# Designing a nanobody against a Streptomyces DUF1876 protein

An aspartate on a target helix, approached by lysine, arginine and tyrosine side chains from the starting binder, is the most distinctive residue of this site. The target is a DUF1876 domain-containing protein from Streptomyces, possibly just one domain of it, and the binder is a 120-residue nanobody (VHH). All structures here are computer models, and every binding outcome is a prediction drawn from them rather than a measurement.

Target sequence: MEAKQWTVQIYLTEDGDETHARAVLSTRDTSTLTGRGTARRNPVDRPVPEIGDELAAGRALEDLAVRLHDVATDDIIQLAGPART

Starting nanobody: QVQLQESGGGLVQPGGSLRLSCAASGLDVSKVKNSWYRQAPGKERELVATTSLLGGRTQYADSVKGRFTISRDNAKNTVSLQMNSLKPEDTAVYYCNLRDYTSSGREDYWGQGTQVTVSS

This is the structural model for those sequences.
């Protein structure tokens, strides 16, 4: 069995009514890939406080997953090719 | 703005070696996929060497396997291609490619190219 380890760190910042998150995936060779997410407080629709940290972080992780799939798809296409010369 | 500058090309005898360098500014080489392409006269541009962004895997065209090595120096923000045992067939313009994976799609950055000529 071969084991590899990647790390994801989530950084949160608040700017007015918005919370911004960056989910940074790092490999051992210091390559990184970042997903980003934002959550905006909507004061007009409801008096219930918005959980900005959880929403922004979740959206950042979703964005990271999309980008990670794109990297993987690109690698597969670049390597694929019985039609390559 | 993103700028890539290749260097290290030149004229070399068969069996010789060259080391190409690609210096990047405005873009971190550790956050993008690094590749080298080449284009010989009358031929289409072909992939020579690439390294996966996250997996640390390197891949080479069959024609250069065992002779070429792609590498990255994060401190200098450069990508290199060590070319050994050069053959006349390796004569081409070599291009550095850096690919970024953004939410709006893939973005490719290319250098201007550096000429490699293998001739006796």
């Amino acid at each position: 069995m071969e084991a590899k380890q990647w790390t994801v760190q989530i950084y949160l910042t608040e700017d007015g009514d918005e919370t911004h998150a960056r989910a940074v995936l790092s490999t051992r060779d210091t390559s990184t890939l970042t997903g980003r997410g934002t959550a905006r407080r909507n004061p007009v629709d409801r008096p219930v406080p918005e959980i900005g940290d959880e929403l922004a972080a979740g959206r950042a992780l979703e964005d990271l997953a999309v980008r990670l799939h794109d990297v993987a798809t690109d690698d597969i296409i670049q390597l694929a090719g019985p039609a390559r010369t | 703005q993103v700028q890539l500058q290749e260097s290290g090309g030149g004229l070399v005898q068969p069996g010789g070696s060259l080391r190409l360098s690609c210096a990047a500014s405005g873009l971190d080489v550790s956050k993008v996929k690094n590749s080298w392409y080449r284009q010989a006269p009358g031929k289409e541009r072909e992939l020579v060497a690439t390294t996966s962004l996250l997996g640390g895997r390197t891949q080479y065209a069959d024609s250069v396997k065992g002779r070429f090595t792609i590498s990255r120096d994060n401190a200098k923000n450069t990508v290199s291609l060590q070319m050994n045992s050069l053959k006349p067939e390796d004569t081409a313009v070599y291009y550095c490619n850096l690919r970024d994976y953004t939410s709006s799609g893939r973005e490719d950055y290319w250098g201007q190219g550096t000429q490699v000529t293998v001739s006796s």

Residues are numbered sequentially along each chain, not by an antibody scheme. The aspartate is target Asp74, which shares a helical face with Asp70, Val71, Asp75, Gln78 and Leu79. The binder's Lys33, Arg99, Tyr101 and Arg106 gather around it, while Leu53 and Leu54 in CDR2 reach toward the neighboring target strands. Each variant is built on and compared with the baseline, the best design up to that point.

## 1. R106G

R106G scores about level with the starting design. Arg106 in CDR3 lies against target Asp70 and Asp74 and forms salt bridges with them, whereas glycine makes no lasting contact. Binder Ser103 gains a backbone hydrogen bond to target Arg67, which may partly compensate, and binder Leu54 loses contact with target Ser31. The baseline is unchanged.

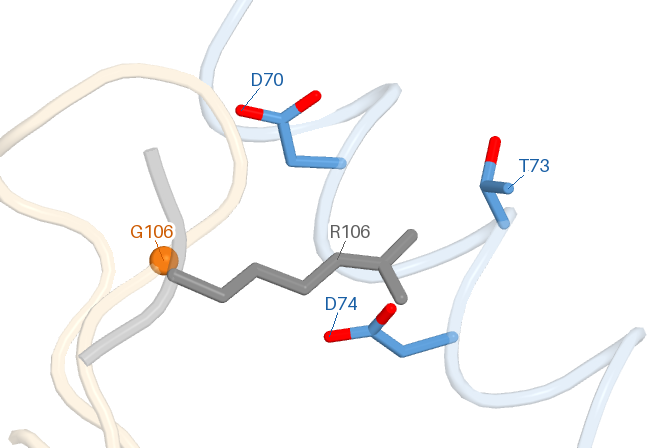
R106G near target Asp70, Thr73 and Asp74, with the old side chain in gray, the new one in orange and target residues in blue. These views use one predicted model apiece and draw its polar contacts as dashes; the discussion ignores those that don't recur across predictions.

## 2. L53W

L53W is predicted to impair binding severely. Leu53 in CDR2 rests against target Val71 and makes a backbone hydrogen bond to target Ser31, between the helix and the strands. With tryptophan there is no reliable model of the complex. The large indole ring may be hard to fit there, and leucine stays.

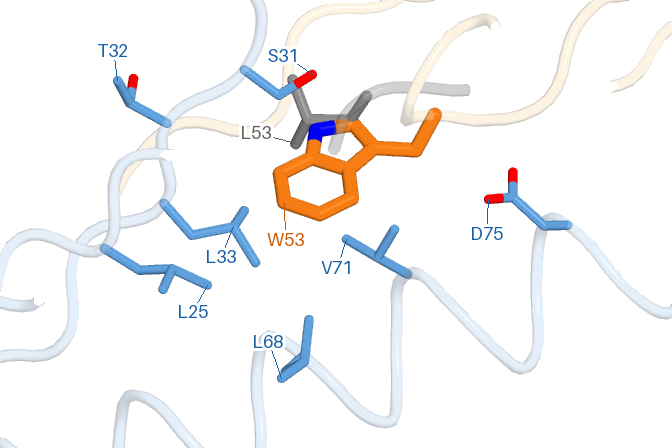
L53W among target Leu25, Ser31, Leu33, Val71 and Asp75.

## 3. L54H

The L54H variant scores far below the baseline. Leu54 in CDR2 nestles against target Trp6, Leu25, Thr27 and Ser31, and the histidine variant cannot be docked with confidence. A polar ring is probably a poor substitute for an aliphatic side chain on this largely nonpolar patch. The mutation is dropped.

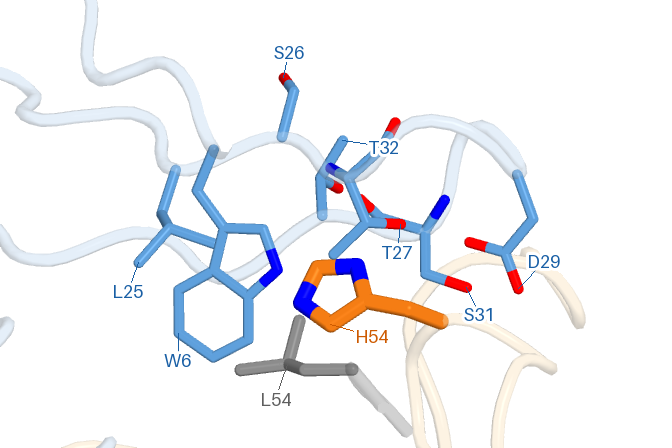
L54H, with the variant laid onto the earlier design's pose, near target Trp6, Leu25, Thr27 and Ser31.

## 4. K33R

K33R is predicted to improve binding. Lys33 in CDR1 forms salt bridges with target Asp74 and Asp75 and a hydrogen bond to Gln78. Arginine keeps the salt bridges and lies against Gln78 in place of that hydrogen bond. Its broad guanidinium group may span the adjacent carboxylates better than lysine's compact amine. K33R becomes the baseline.

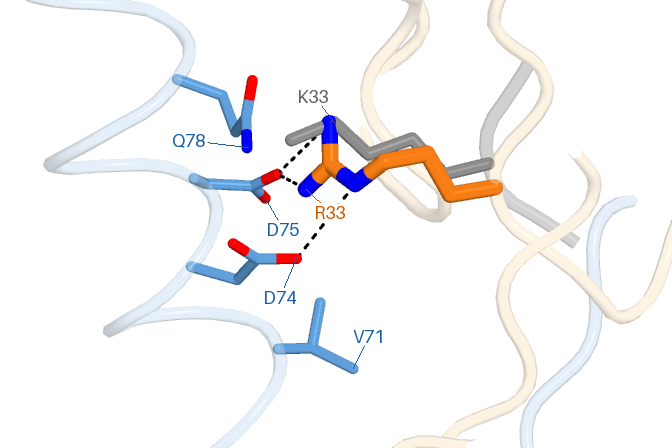
K33R beside target Val71, Asp74, Asp75 and Gln78.

## 5. R33Y

With R33Y, the design scores far below the baseline. Tyrosine removes the positive charge that pairs with target Asp74 and Asp75, and no dependable binding arrangement emerges. Since lysine and arginine both support a modeled complex, charge is probably what this position needs, though the ring's shape could also interfere. Arg33 is retained.

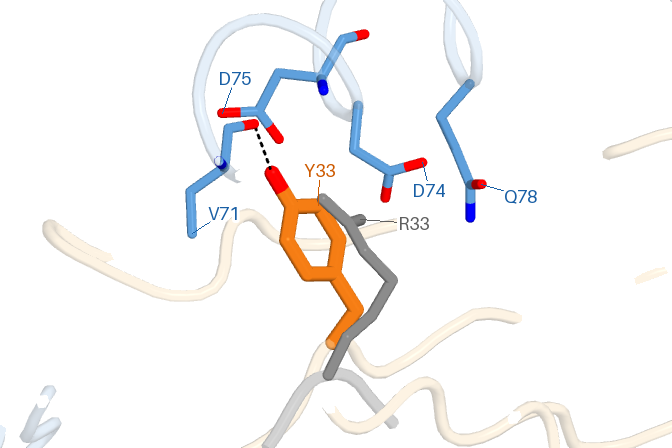
R33Y beside target Asp74, Asp75 and Gln78.

## 6. R57Y

R57Y scores above the baseline. Arg57 in CDR2 contacts target Leu79 but also brings a positive charge close to target Lys4. Tyrosine preserves the Leu79 contact with a neutral ring, so relief of repulsion is a likely explanation. The baseline is now K33R/R57Y.

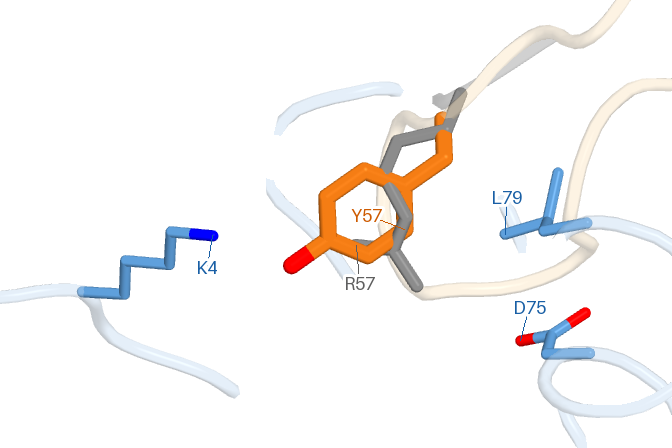
R57Y near target Lys4, Asp75 and Leu79.

## 7. E107Q

E107Q leaves predicted binding essentially unchanged. Neither glutamate nor glutamine at this CDR3 position makes a persistent contact with the target, and the only difference elsewhere is that binder Arg33 no longer lies against target Gln78. Removing a negative charge seems to offer little this far from the acidic helix. Glu107 stays.

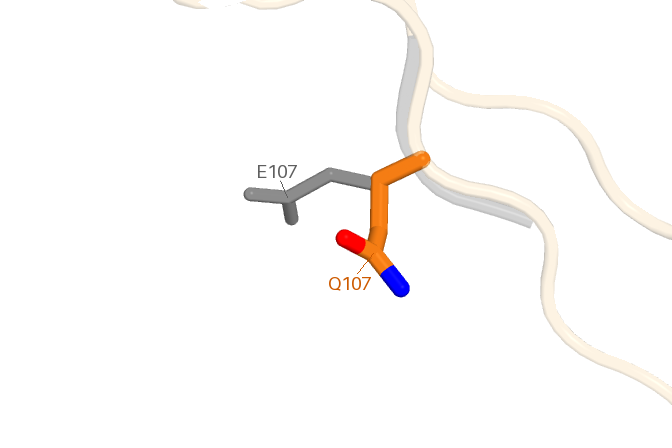
E107Q, with no target residue close enough to be drawn.

## 8. R99N

R99N is predicted to weaken binding sharply. Arg99 in CDR3 forms a salt bridge with target Asp74, and the asparagine variant yields no trustworthy complex. Being shorter and neutral, asparagine probably cannot replace that interaction, even with other binder arginines near the same aspartate. The baseline keeps Arg99.

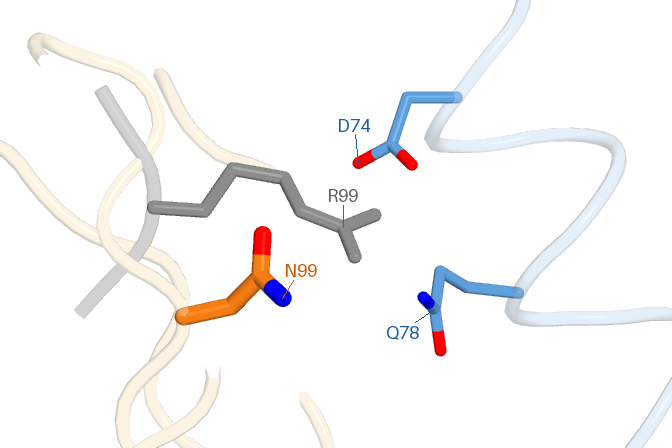
R99N near target Asp74 and Gln78.

## 9. Y57L

The Y57L variant scores on a par with the baseline. Leucine at this CDR2 position sits against target Leu79 just as tyrosine does, and it too places no charge near Lys4. This suggests that a neutral, hydrophobic side chain is enough and aromaticity is optional. With no clear gain, Tyr57 remains.

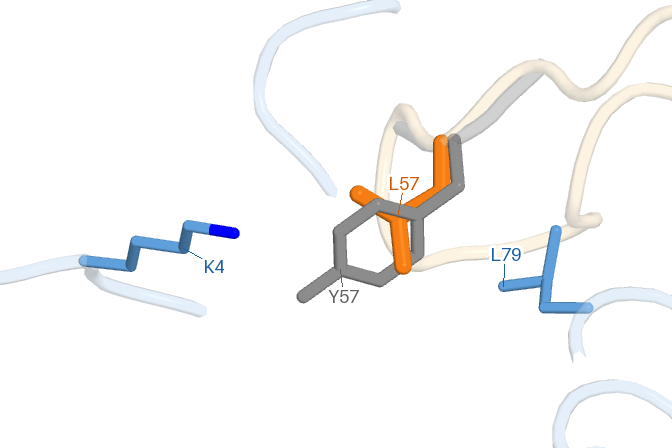
Y57L near target Lys4 and Leu79.

## 10. L53W

L53W, this time on the K33R/R57Y baseline, is predicted to impair binding. Here the complex can be modeled: tryptophan keeps leucine's Val71 contact and backbone hydrogen bond to target Ser31, adds a backbone hydrogen bond to Asp75, and presses against target Thr27, Ser31, Thr32 and Leu33. Binder Arg33 and Thr50 also gain contacts, with target Asp74 and Gln78 respectively.

However, binder Ser30 loses its backbone-to-backbone hydrogen bond with target Thr32, and binder Leu54 loses contact with target Leu25 and Ser31. The ring seems to make room for itself at its neighbors' expense, consistent with a poor fit on both backgrounds. Leu53 is kept.

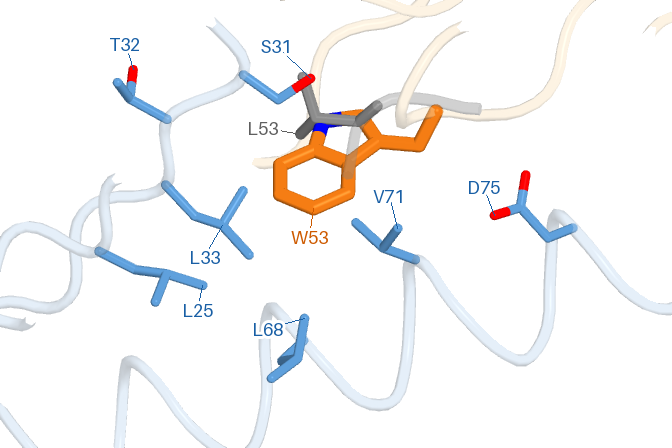
L53W on the K33R/R57Y background, among target Ser31, Thr32, Leu33, Val71 and Asp75.

## 11. L53I

L53I scores far below the baseline. Isoleucine retains the backbone hydrogen bond to target Ser31 but loses leucine's contact with Val71, and binder Arg33 comes away from target Gln78. Isoleucine is the same size as leucine but branches closer to the backbone. Taken with the tryptophan variants, this suggests that the position depends on shape as well as hydrophobicity. The mutation is not adopted.

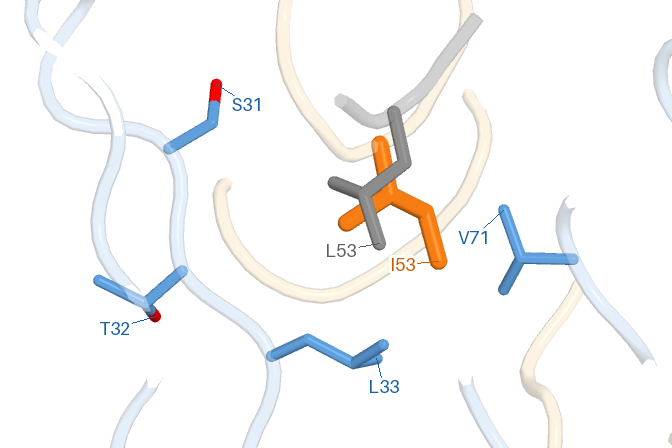
L53I near target Ser31, Thr32, Leu33 and Val71.

## 12. L54D

For L54D, the prediction is a large loss of binding. In the current baseline, Leu54 contacts target Trp6, Leu25, Thr27, Ser31 and Leu33, while the aspartate variant has no convincing bound position. Burying a carboxylate there would cost hydration without supplying a positive partner. Like histidine, aspartate is probably too polar for the patch, and Leu54 stays.

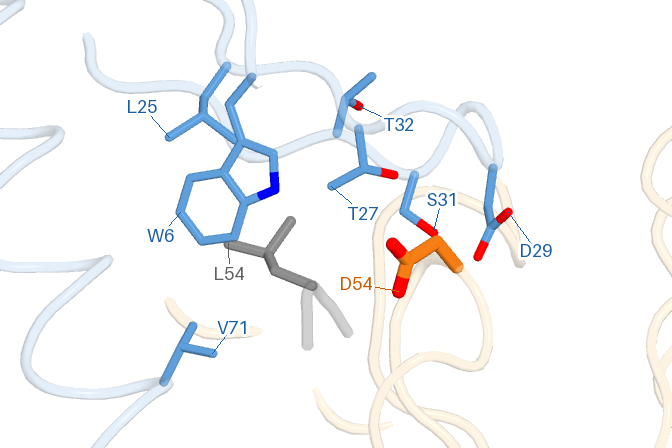
L54D, with the variant laid onto the earlier design's pose, near target Trp6, Leu25, Thr27 and Ser31.

## 13. R106A

R106A scores below the baseline. Alanine gives up arginine's packing and salt bridges with target Asp70 and Asp74. Binder Arg33 also trades its Asp74 salt bridge for simple contact and leaves Gln78, while binder Thr50 gains contact with target Gln78 and Ser52 hydrogen-bonds to target Asp75.

Glycine removed the same arginine from the starting design with little effect, so the missing charge alone is not a sufficient explanation. The disturbance at Arg33 may matter, but the two variants differ in both residue and background. Arg106 is retained.

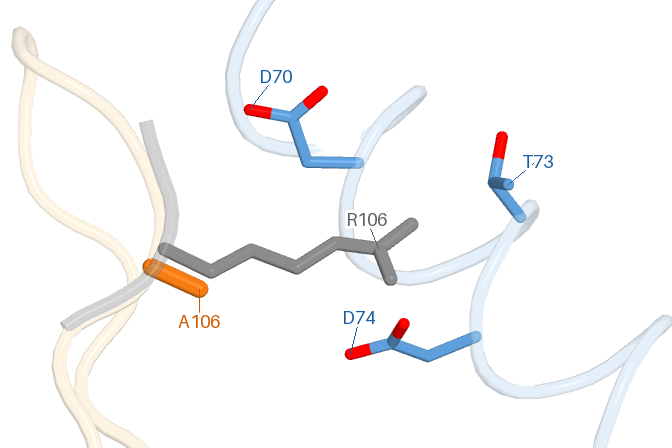
R106A near target Asp70, Thr73 and Asp74.

## 14. Y101D

Y101D is predicted to impair binding greatly. Tyr101 in CDR3 lies across target Asp70, Val71 and Asp74, hydrogen-bonds to Asp74, and makes a backbone hydrogen bond to Arg67. The aspartate variant gives no credible complex. It removes the ring and puts a negative charge beside the target's carboxylates, and either change could be responsible. Tyrosine remains in place.

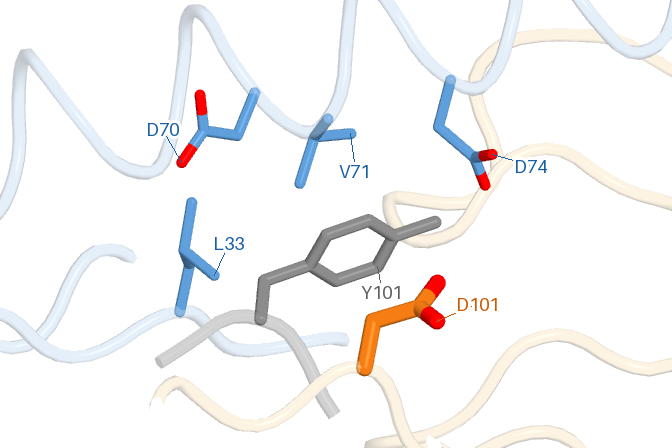
Y101D near target Leu33, Asp70, Val71 and Asp74.

## 15. Y57S

The Y57S variant scores below the baseline. Where tyrosine rests firmly against target Leu79, serine only grazes it, and binder framework Arg72 loses its hydrogen bond to the backbone of target Asp29. Serine is neutral like tyrosine and leucine, so avoiding repulsion with Lys4 appears insufficient without some hydrophobic bulk. Tyr57 is kept.

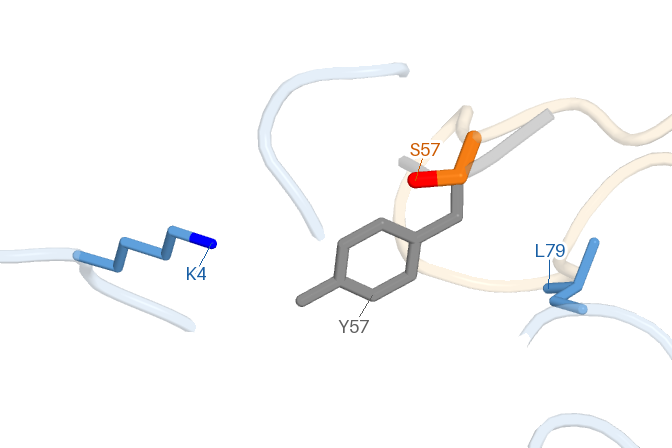
Y57S near target Lys4 and Leu79.

## 16. K31S

K31S is predicted to strengthen binding. Lys31 in CDR1 makes only glancing contact with target Thr32, whereas serine forms a hydrogen bond to it, next to the backbone pairing made by binder Ser30. A short hydroxyl side chain plausibly suits this close approach to the strand better than a long, flexible lysine. Although binder Arg33 loses its contact with target Gln78, K31S joins the baseline.

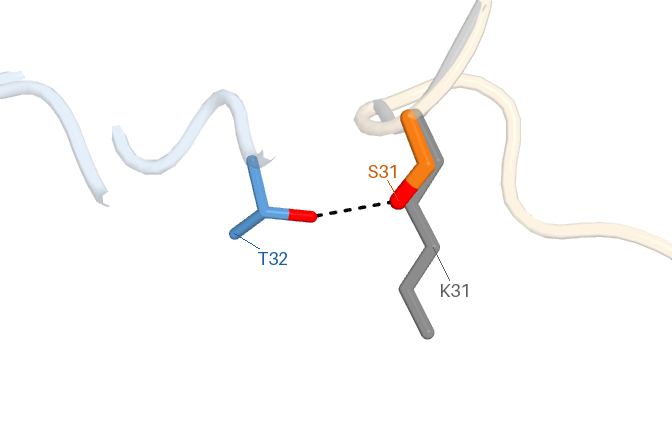
K31S beside target Thr32.

## 17. G55Q

G55Q scores much the same as the baseline. Gly55 in CDR2 just brushes target Lys4 and Asp75, while glutamine hydrogen-bonds to Lys4 and binder Ser52 gains a hydrogen bond to target Asp75. The binder's leucines also shift: Leu54 takes over the Val71 contact from Leu53 and loses target Ser31. These gains and losses may cancel, and Gly55 stays.

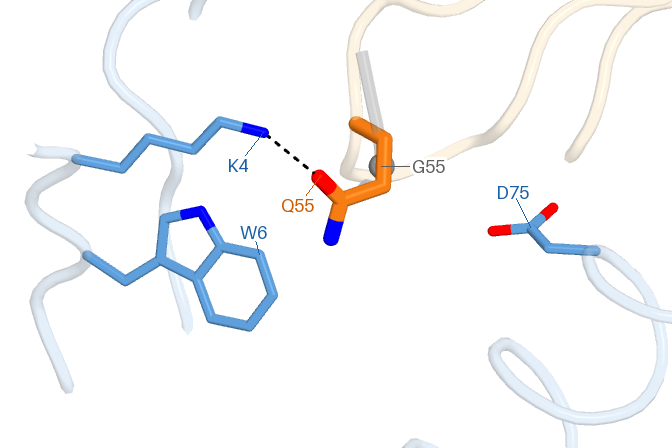
G55Q near target Lys4, Trp6 and Asp75.

## The best design and what the target favors

The best design is K31S/K33R/R57Y. It scores far above the starting nanobody, and its interface is predicted with confidence.

Final nanobody: QVQLQESGGGLVQPGGSLRLSCAASGLDVSSVRNSWYRQAPGKERELVATTSLLGGYTQYADSVKGRFTISRDNAKNTVSLQMNSLKPEDTAVYYCNLRDYTSSGREDYWGQGTQVTVSS

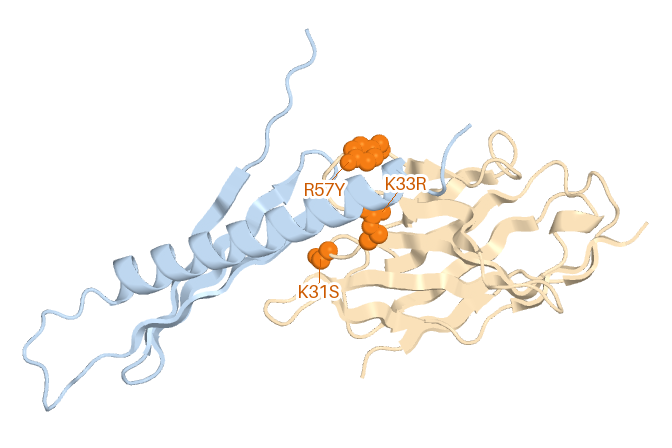
The whole final complex, with the target in pale blue, the binder in pale orange and side chains that differ from the start as orange spheres.

On the acidic helix, the predictions favor long, positively charged side chains: binder Arg33 against target Asp74 and Asp75, and Arg99 against Asp74. Binder Tyr101 covers the adjoining Asp70 and Val71. Arg106 adds salt bridges, though the evidence that it is needed is mixed.

Toward the strands, the models favor leucine at binder position 53, against target Leu33 and Val71, and at position 54, against the patch around target Trp6 and Leu25. Position 57 does best with a neutral hydrophobic group, tyrosine or leucine, over target Leu79. Binder Ser30 and Ser31 hydrogen-bond to target Thr32. Framework Arg72 and Asn74 bond to the target stretch from Asp29 to Ser31, although neither is tested by mutation.

The predictions argue against losing the charge at binder positions 33 or 99, placing an acid at 101, using a bulky or beta-branched residue at 53, or making 54 polar. At 57, they disfavor both a positive charge near target Lys4 and a side chain too small to cover Leu79.